# Editing a nanobody against a DUF3572 domain-containing protein

Target, a DUF3572 domain-containing protein from Alphaproteobacteria: MKAEQAETIALQAIAYIGANEYALNALMSQSGMGPDDLRENLTDPAFLAGIMDFLLADEGNLLAFCEEINCQPELIVSARRALPGAENLWDG

Starting nanobody, numbered sequentially along the chain: DVQLQASGGGSVQAGGSLRLSCVASQNLSRFNVVGWYRQVPGSQRERVALIVGGLIYYAGSVEGRFTISRDNAKNSIYLQMNNLKPEDSAVYYCRAYTTDSYWGQGTQVTVSS

Modelled complex:
């Protein structure tokens, strides 16, 4: 997956979180981030990678997001790999 | 995939205004991210304005001058451009986000000093 496509998926993830009170509350509880942080950082690839990590760690939100955008969870994993910090996932 | 047709471009003097329109081939309410991009020949395509769910993003160079909106009943996305500057000259593209990266044809905006 190219970085541009991964960023497109991550922006859709931000839209899901911002519109889903359950997902937004979970993000705020775990990280302290709120809607202003989403708005201010949505062009930062490292921030987008963190959003994908949040979804991949929360099965309920991951599956709901995948249903909303009509994709399989494997696409989200592929998108994460195309964003900054993925090499740490490979270094065992 | 969704087809998007941008229109409303043209030539205008600096300080002028234009309103761009973009009509989607599918029900726009299905898309939680929509936006406008622009490209000058030889440069990378840049983000101008996005609606990301309930959040609105503007590039710093256009904030306060441009306003993005959407009308799901008309399957349309708009960009109101005020106080236009020569550096705003570009081909403008609209987008509704899918898992795919499809780019339709854009509309040319030319701002003369």
């Amino acid at each position: 997956m190219k970085a541009e496509q991964a960023e497109t998926i991550a922006l859709q993830a931000i839209a899901y979180i911002g519109a889903n009170e359950y997902a937004l509350n979970a993000l705020m509880s775990q990280s302290g981030m709120g809607p202003d942080d989403l708005r201010e950082n949505l062009t930062d690839p490292a921030f987008l990678a963190g959003i994908m990590d949040f979804l991949l760690a929360d099965e309920g939100n991951l599956l709901a997001f995948c249903e909303e955008i009509n994709c399989q969870p494997e696409l989200i994993v592929s998108a994460r790999r195309a964003l900054p910090g993925a090499e740490n996932l490979w270094d065992g | 995939d969704v087809q998007l047709q941008a229109s409303g471009g043209g030539s205008v003097q600096a300080g002028g205004s234009l309103r761009l329109s973009c009509v989607a081939s599918q029900n726009l309410s299905r898309f939680n991210v929509v936006g406008w991009y622009r490209q000058v020949p030889g440069s990378q395509r840049e983000r101008v304005a996005l609606i990301v769910g309930g959040l609105i993003y503007y590039a710093g160079s256009v904030e306060g001058r441009f306003t993005i909106s959407r009308d799901n009943a008309k399957n349309s996305i708009y960009l109101q451009m005020n106080n236009l500057k020569p550096e705003d000259s570009a081909v403008y593209y609209c987008r509704a986000y899918t898992t795919d990266s499809y780019w339709g044809q854009g509309t040319q905006v030319t701002v003369s000093s």

All structures and outcomes here came from computational prediction and scoring, and none was confirmed by experiment.

## Step 1: glycine 53 to leucine, tyrosine 97 to lysine

These edits to the nanobody's CDR2 and CDR3 ranked far lower than the starting design, which remained the baseline. Gly53 had grazed target Ala15, and Tyr97 had packed against the target helix bearing Thr8, Leu11 and Gln12. The variant could not be placed reliably on the target. Crowding at 53 or a charge beside that leucine could have been responsible.

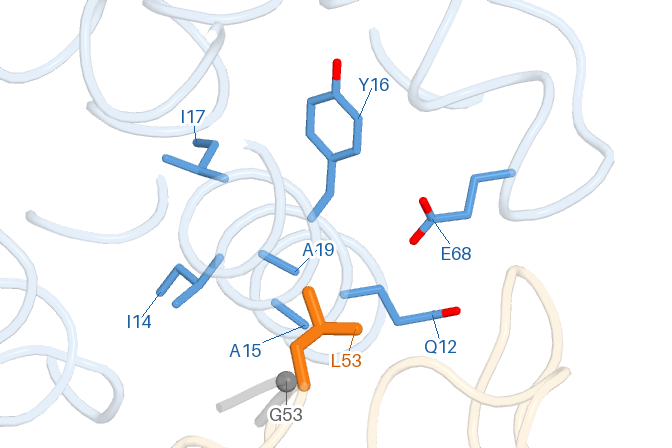
Glycine 53 to leucine, overlaid on the earlier pose near target Ala15 and Ala19, with the old side chain gray, the new one orange and target residues blue. The close-ups each come from a single predicted structure, whose polar contacts are dashed; the text follows the consensus of the predictions, so the two can differ.

## Step 2: valine 52 to threonine, tyrosine 97 to glutamine

This CDR2 and CDR3 pair was far inferior by the score. Val52 had rested on target Ile14 and Ala15, and Tyr97 on Thr8, Leu11 and Gln12. No dependable binding arrangement emerged, perhaps because both replacements brought polar groups to largely nonpolar contacts.

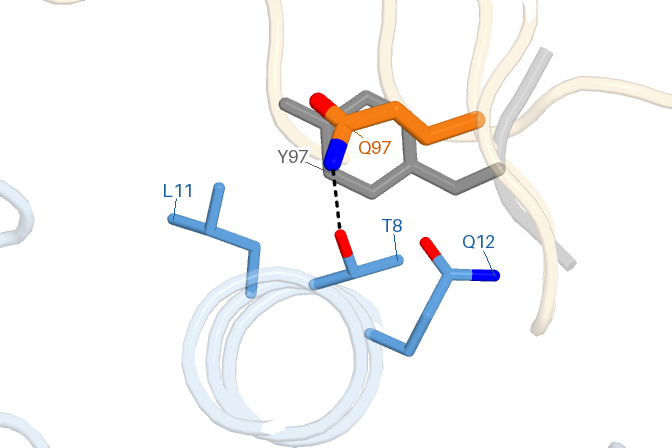
Tyrosine 97 to glutamine, beside target Thr8, Leu11 and Gln12.

## Step 3: leucine 55 to phenylalanine, aspartate 100 to asparagine

Together these edits were predicted to improve binding, and they formed the new baseline. In CDR2, Phe55 kept the leucine's contacts with target Leu38 and Arg39 and also reached Ile14 and Pro35. In CDR3, Asp100 had made no lasting contact, whereas Asn100 brushed target Gln5. Wider hydrophobic packing could have helped, as could removing a negative charge near an acidic target.

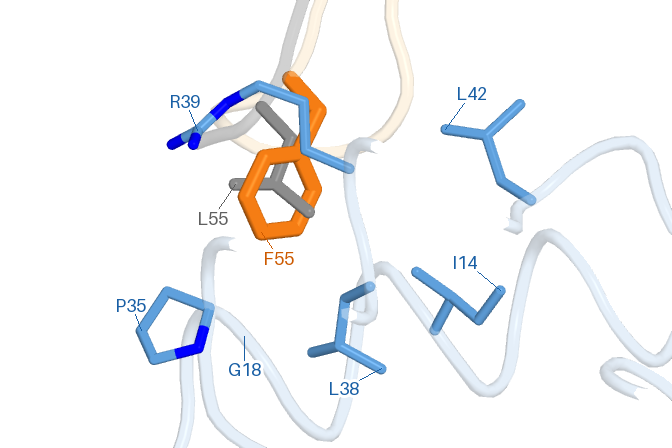
Leucine 55 to phenylalanine, among target Ile14, Pro35, Leu38 and Arg39.

## Step 4: leucine 50 to methionine, glycine 53 to valine

With these two CDR2 edits, the design ranked far lower than the baseline. Leu50 had lightly touched target Leu11, and Gly53 target Ala15. The modelled complex became uncertain. A branched valine may have fitted poorly where glycine had been, though the methionine could also have contributed.

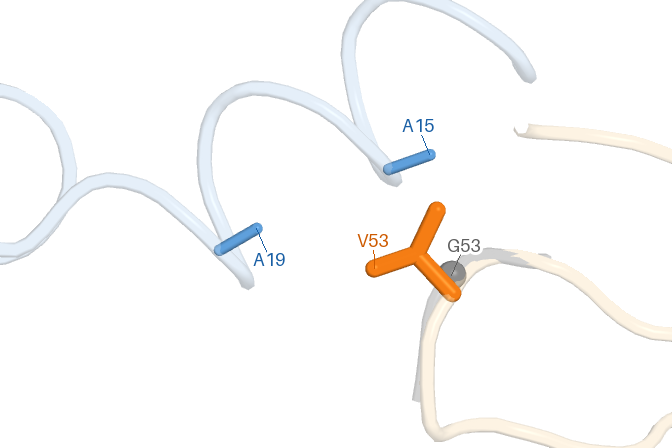
Glycine 53 to valine, overlaid on the earlier pose beside target Ala15 and Ala19.

## Step 5: phenylalanine 55 to isoleucine

This edit left the score essentially level, and the baseline kept Phe55. Isoleucine still packed against target Leu38 and Arg39 but gave up Ile14 and Pro35. The ring's extra reach therefore seemed dispensable, which cautioned against crediting it alone for step 3.

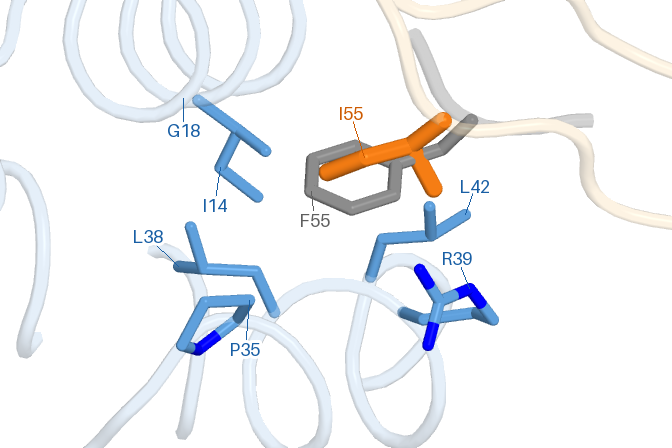
Phenylalanine 55 to isoleucine, with target Ile14, Pro35, Leu38 and Arg39.

## Step 6: serine 101 to arginine

This CDR3 edit was predicted to impair binding severely. Ser101 had no persistent contact with the target, yet arginine left the nanobody without a credible placement. The contacts did not explain the loss.

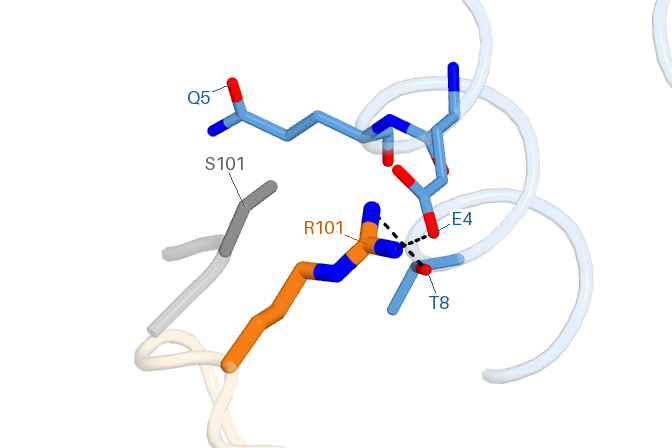
Serine 101 to arginine, near target Glu4, Gln5 and Thr8.

## Step 7: valine 33 to tyrosine

A tyrosine at this CDR1 position proved far inferior by the score. Val33 had packed against target Gln12, and the variant had no trustworthy docked structure. The ring was probably too large for a site so close to the target helix.

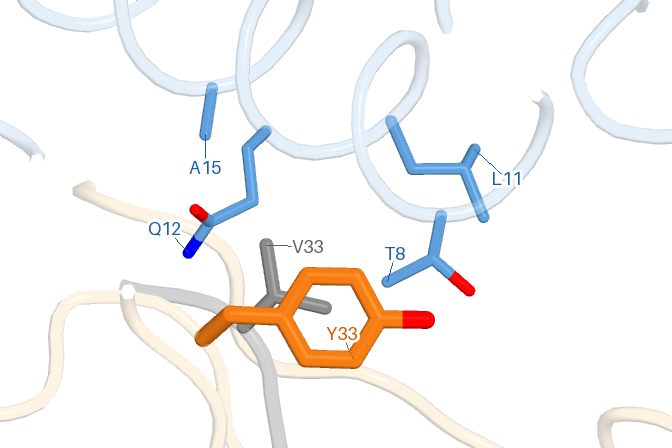
Valine 33 to tyrosine, facing target Leu11, Gln12 and Ala15.

## Step 8: valine 52 to alanine, phenylalanine 55 to serine

The design carrying both CDR2 edits ranked far lower. In the baseline, Val52 sat among target Leu11, Ile14, Ala15 and Leu42, while Phe55 covered Ile14, Pro35, Leu38 and Arg39. Shrinking both presumably removed too much hydrophobic packing, and no reliable complex was predicted.

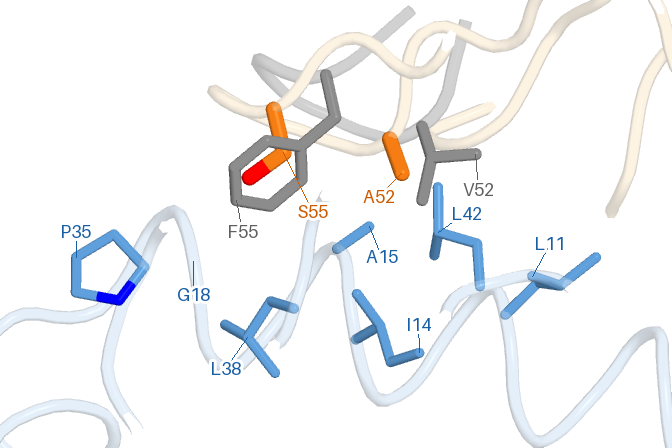
Valine 52 to alanine and phenylalanine 55 to serine, with target Leu11, Ile14, Pro35, Leu38 and Leu42.

## Step 9: valine 52 to alanine, glycine 53 to tyrosine

These neighbouring edits were predicted to impair binding greatly. They trimmed the side chain nestled among target Leu11, Ile14, Ala15 and Leu42 and put a ring where glycine had skimmed Ala15. The nanobody's placement was again unresolved, possibly through lost packing, crowding or both.

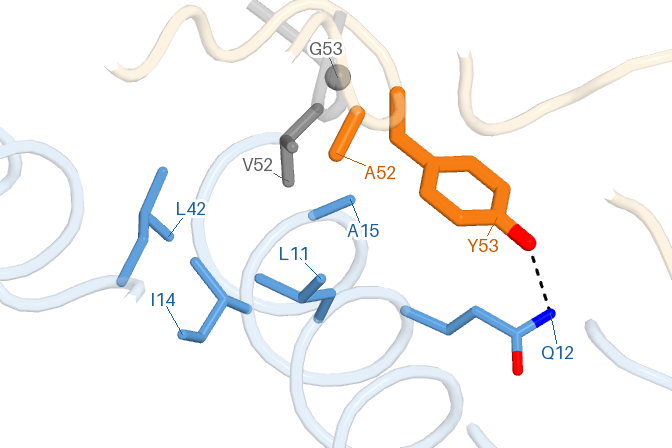
Valine 52 to alanine and glycine 53 to tyrosine, near target Leu11, Ile14, Ala15 and Leu42.

## Step 10: tyrosine 97 to methionine

This CDR3 edit was far superior by the score and entered the baseline. Tyr97 had packed on target Thr8, Leu11 and Gln12. Met97 packed only on Thr8 but made a backbone hydrogen bond to Gln12, while nanobody Thr98 lost its own. Nanobody Arg95 also gained a salt bridge to target Glu7.

The slimmer, flexible side chain may have let the loop settle better against the helix. Unlike the lysine and glutamine tried earlier alongside other edits, methionine was also nonpolar.

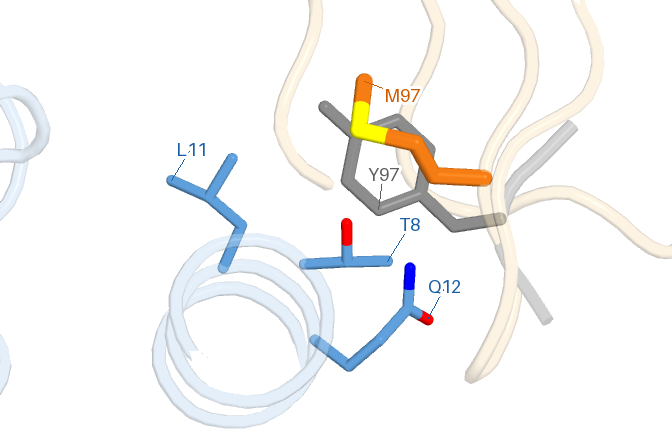
Tyrosine 97 to methionine, against target Thr8, Leu11 and Gln12.

## Step 11: threonine 98 to aspartate

Predicted binding was about unchanged by this CDR3 edit, and Thr98 stayed. Both residues made only glancing contact with target Thr8 and Gln12, which suggested that this side chain now contributed little.

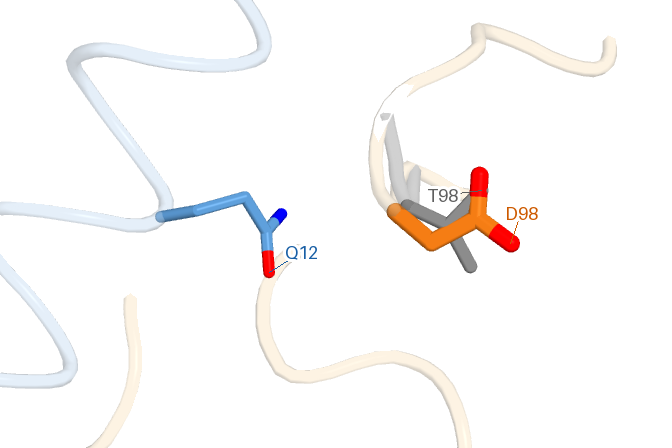
Threonine 98 to aspartate, beside target Gln12.

## Step 12: valine 52 to alanine, threonine 98 to serine

This combination ranked far lower than the baseline. Val52 had packed on target Leu11, Ile14, Ala15 and Leu42, whereas alanine merely brushed Leu11 and Ala15. Ser98 gained a backbone hydrogen bond to target Gln12 as nanobody Met97 lost one. Since position 98 had tolerated aspartate, the underfilled site at 52 was the likelier cause, although it was never edited alone.

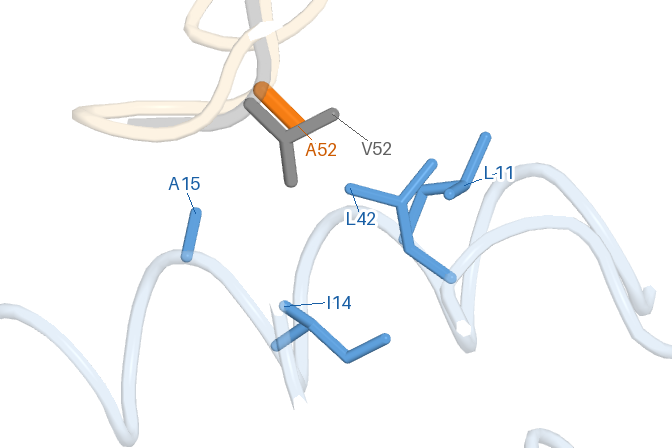
Valine 52 to alanine, among target Leu11, Ile14, Ala15 and Leu42.

## Step 13: leucine 50 to methionine, phenylalanine 55 to tryptophan

By the score, this CDR2 pair was far inferior. Trp55 kept the phenylalanine's contacts with target Ile14, Gly18, Pro35 and Leu38 but lost Arg39. Met50 added a faint touch on target Thr43 to the leucine's light contacts with Leu11 and Leu42. The larger ring may have fitted awkwardly, but these modest shifts did not clearly account for so large a drop.

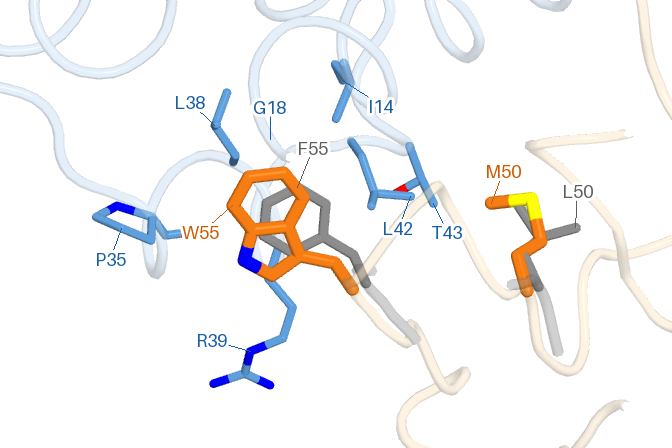
Leucine 50 to methionine and phenylalanine 55 to tryptophan, with target Ile14, Pro35, Leu38, Arg39, Leu42 and Thr43.

## Step 14: leucine 50 to methionine, glycine 53 to arginine

The two edits were predicted to impair binding. Where glycine had only skimmed target Ala15, Arg53 packed on Ala15 and Ala19 and formed a salt bridge with Glu68. Met50 again touched target Leu11, Leu42 and Thr43 lightly. Elsewhere in the nanobody, Thr98 regained its backbone hydrogen bond to target Gln12, and Val33 stopped packing on that residue.

Position 53 could evidently hold a long, flexible side chain. The added contacts apparently did not offset some cost from the methionine, the shift at Val33 or the loss of glycine's backbone freedom.

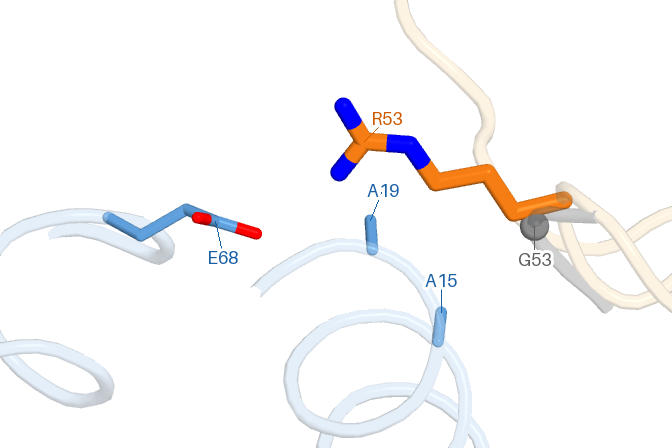
Glycine 53 to arginine, with target Ala15, Ala19 and Glu68.

## Step 15: glycine 53 to tyrosine, methionine 97 to lysine

This variant ranked far lower. Gly53 had lain lightly against target Ala15, and Met97 had packed on Thr8 with its backbone bonded to Gln12. No convincing complex remained. Each replacement had appeared in an earlier pair that also lost its placement, so a rigid ring at 53 and a charge at 97 were both suspects.

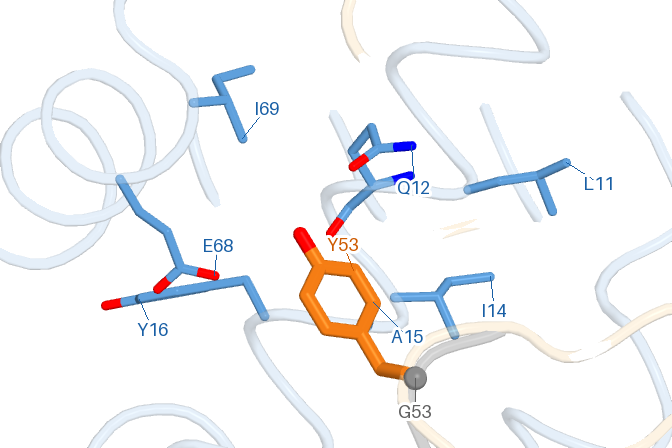
Glycine 53 to tyrosine, overlaid on the earlier pose near target Gln12, Ala15, Tyr16 and Glu68.

## Step 16: valine 33 to threonine, arginine 95 to threonine

The design with both threonines was inferior by the score. Thr33 kept the valine's packing on target Leu11 and hydrogen-bonded to Gln12 instead of packing on it. In CDR3, Thr95 lost the arginine's salt bridges to target Glu4 and Glu7 and made no stable contact. Nanobody Asn100 gained a hydrogen bond to target Gln5, while Met97 lost its backbone bond to Gln12. The new bonds plausibly could not replace the charge pairing.

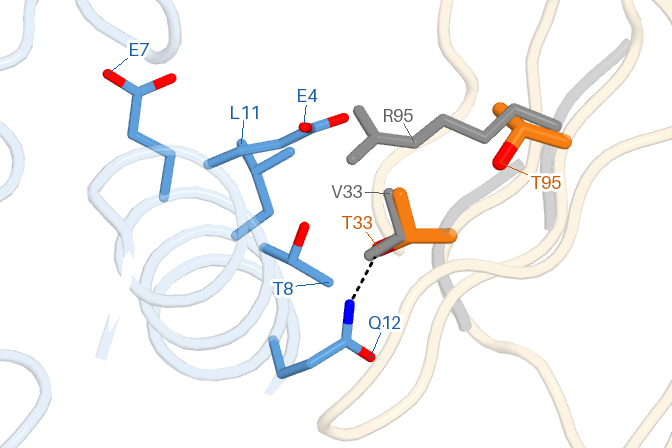
Valine 33 to threonine and arginine 95 to threonine, with target Glu4, Glu7, Leu11 and Gln12.

## Step 17: valine 34 to leucine, tyrosine 57 to tryptophan

These edits were predicted to improve binding and were carried forward. In CDR2, Trp57 packed on target Leu42 and Thr43, as the tyrosine had. Neither valine nor leucine at CDR1 position 34 held a contact with the target. The unchanged partners left the gain unexplained, though a broader ring on this target loop or better packing within the nanobody could have helped.

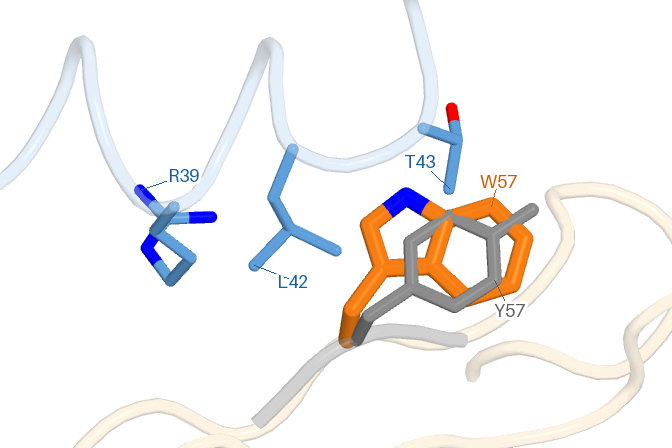
Tyrosine 57 to tryptophan, with target Arg39, Leu42 and Thr43.

## The final design

The best design came from step 17 and carried Leu34, Phe55, Trp57, Met97 and Asn100 as its edits. It ranked far higher than the start, with a confidently predicted interface.

Final nanobody: DVQLQASGGGSVQAGGSLRLSCVASQNLSRFNVLGWYRQVPGSQRERVALIVGGFIWYAGSVEGRFTISRDNAKNSIYLQMNNLKPEDSAVYYCRAMTTNSYWGQGTQVTVSS

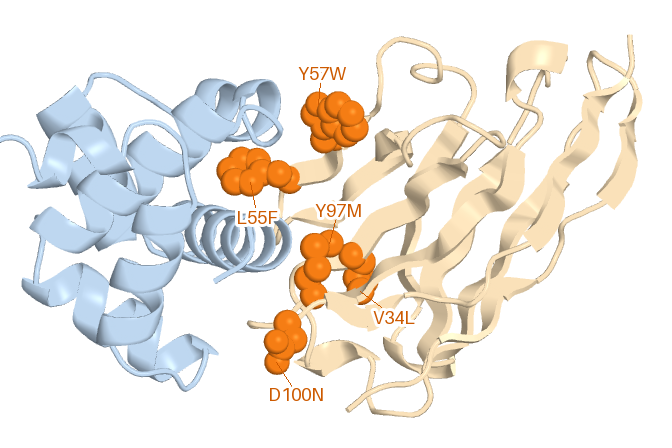
The final complex, with the target pale blue, the nanobody pale orange and the side chains that differ from the start as orange spheres.

## What this target wanted from a binder

The predictions favored closely fitted hydrophobic packing. Nanobody Val52 sat among target Leu11, Ile14, Ala15 and Leu42, with compact Val33 against Leu11 and Gln12. Position 55 accepted phenylalanine or isoleucine over target Leu38 and Arg39, and an aromatic ring at 57 covered Leu42 and Thr43. At 97, flexible, nonpolar methionine against target Thr8 gave the clearest single-edit gain.

The favored designs also matched the target's acidic helix with positive charges, pairing Arg95 with Glu4 and Glu7 and framework Arg47 with Glu7. Framework Trp103 hydrogen-bonded to target Glu4, and the backbones of Met97 and Thr99 to Gln12 and Gln5, respectively. Thr99 also packed on target Ile69 and Leu75. Positions 47, 99 and 103 were never varied, so their side-chain needs remained untested.

The predictions argued against tyrosine at 33 and arginine at 101. With less certainty, because these came only in pairs, they disfavored shrinking Val52 or making it polar, replacing Gly53 or Arg95, and placing methionine at 50, serine or tryptophan at 55, or lysine or glutamine at 97.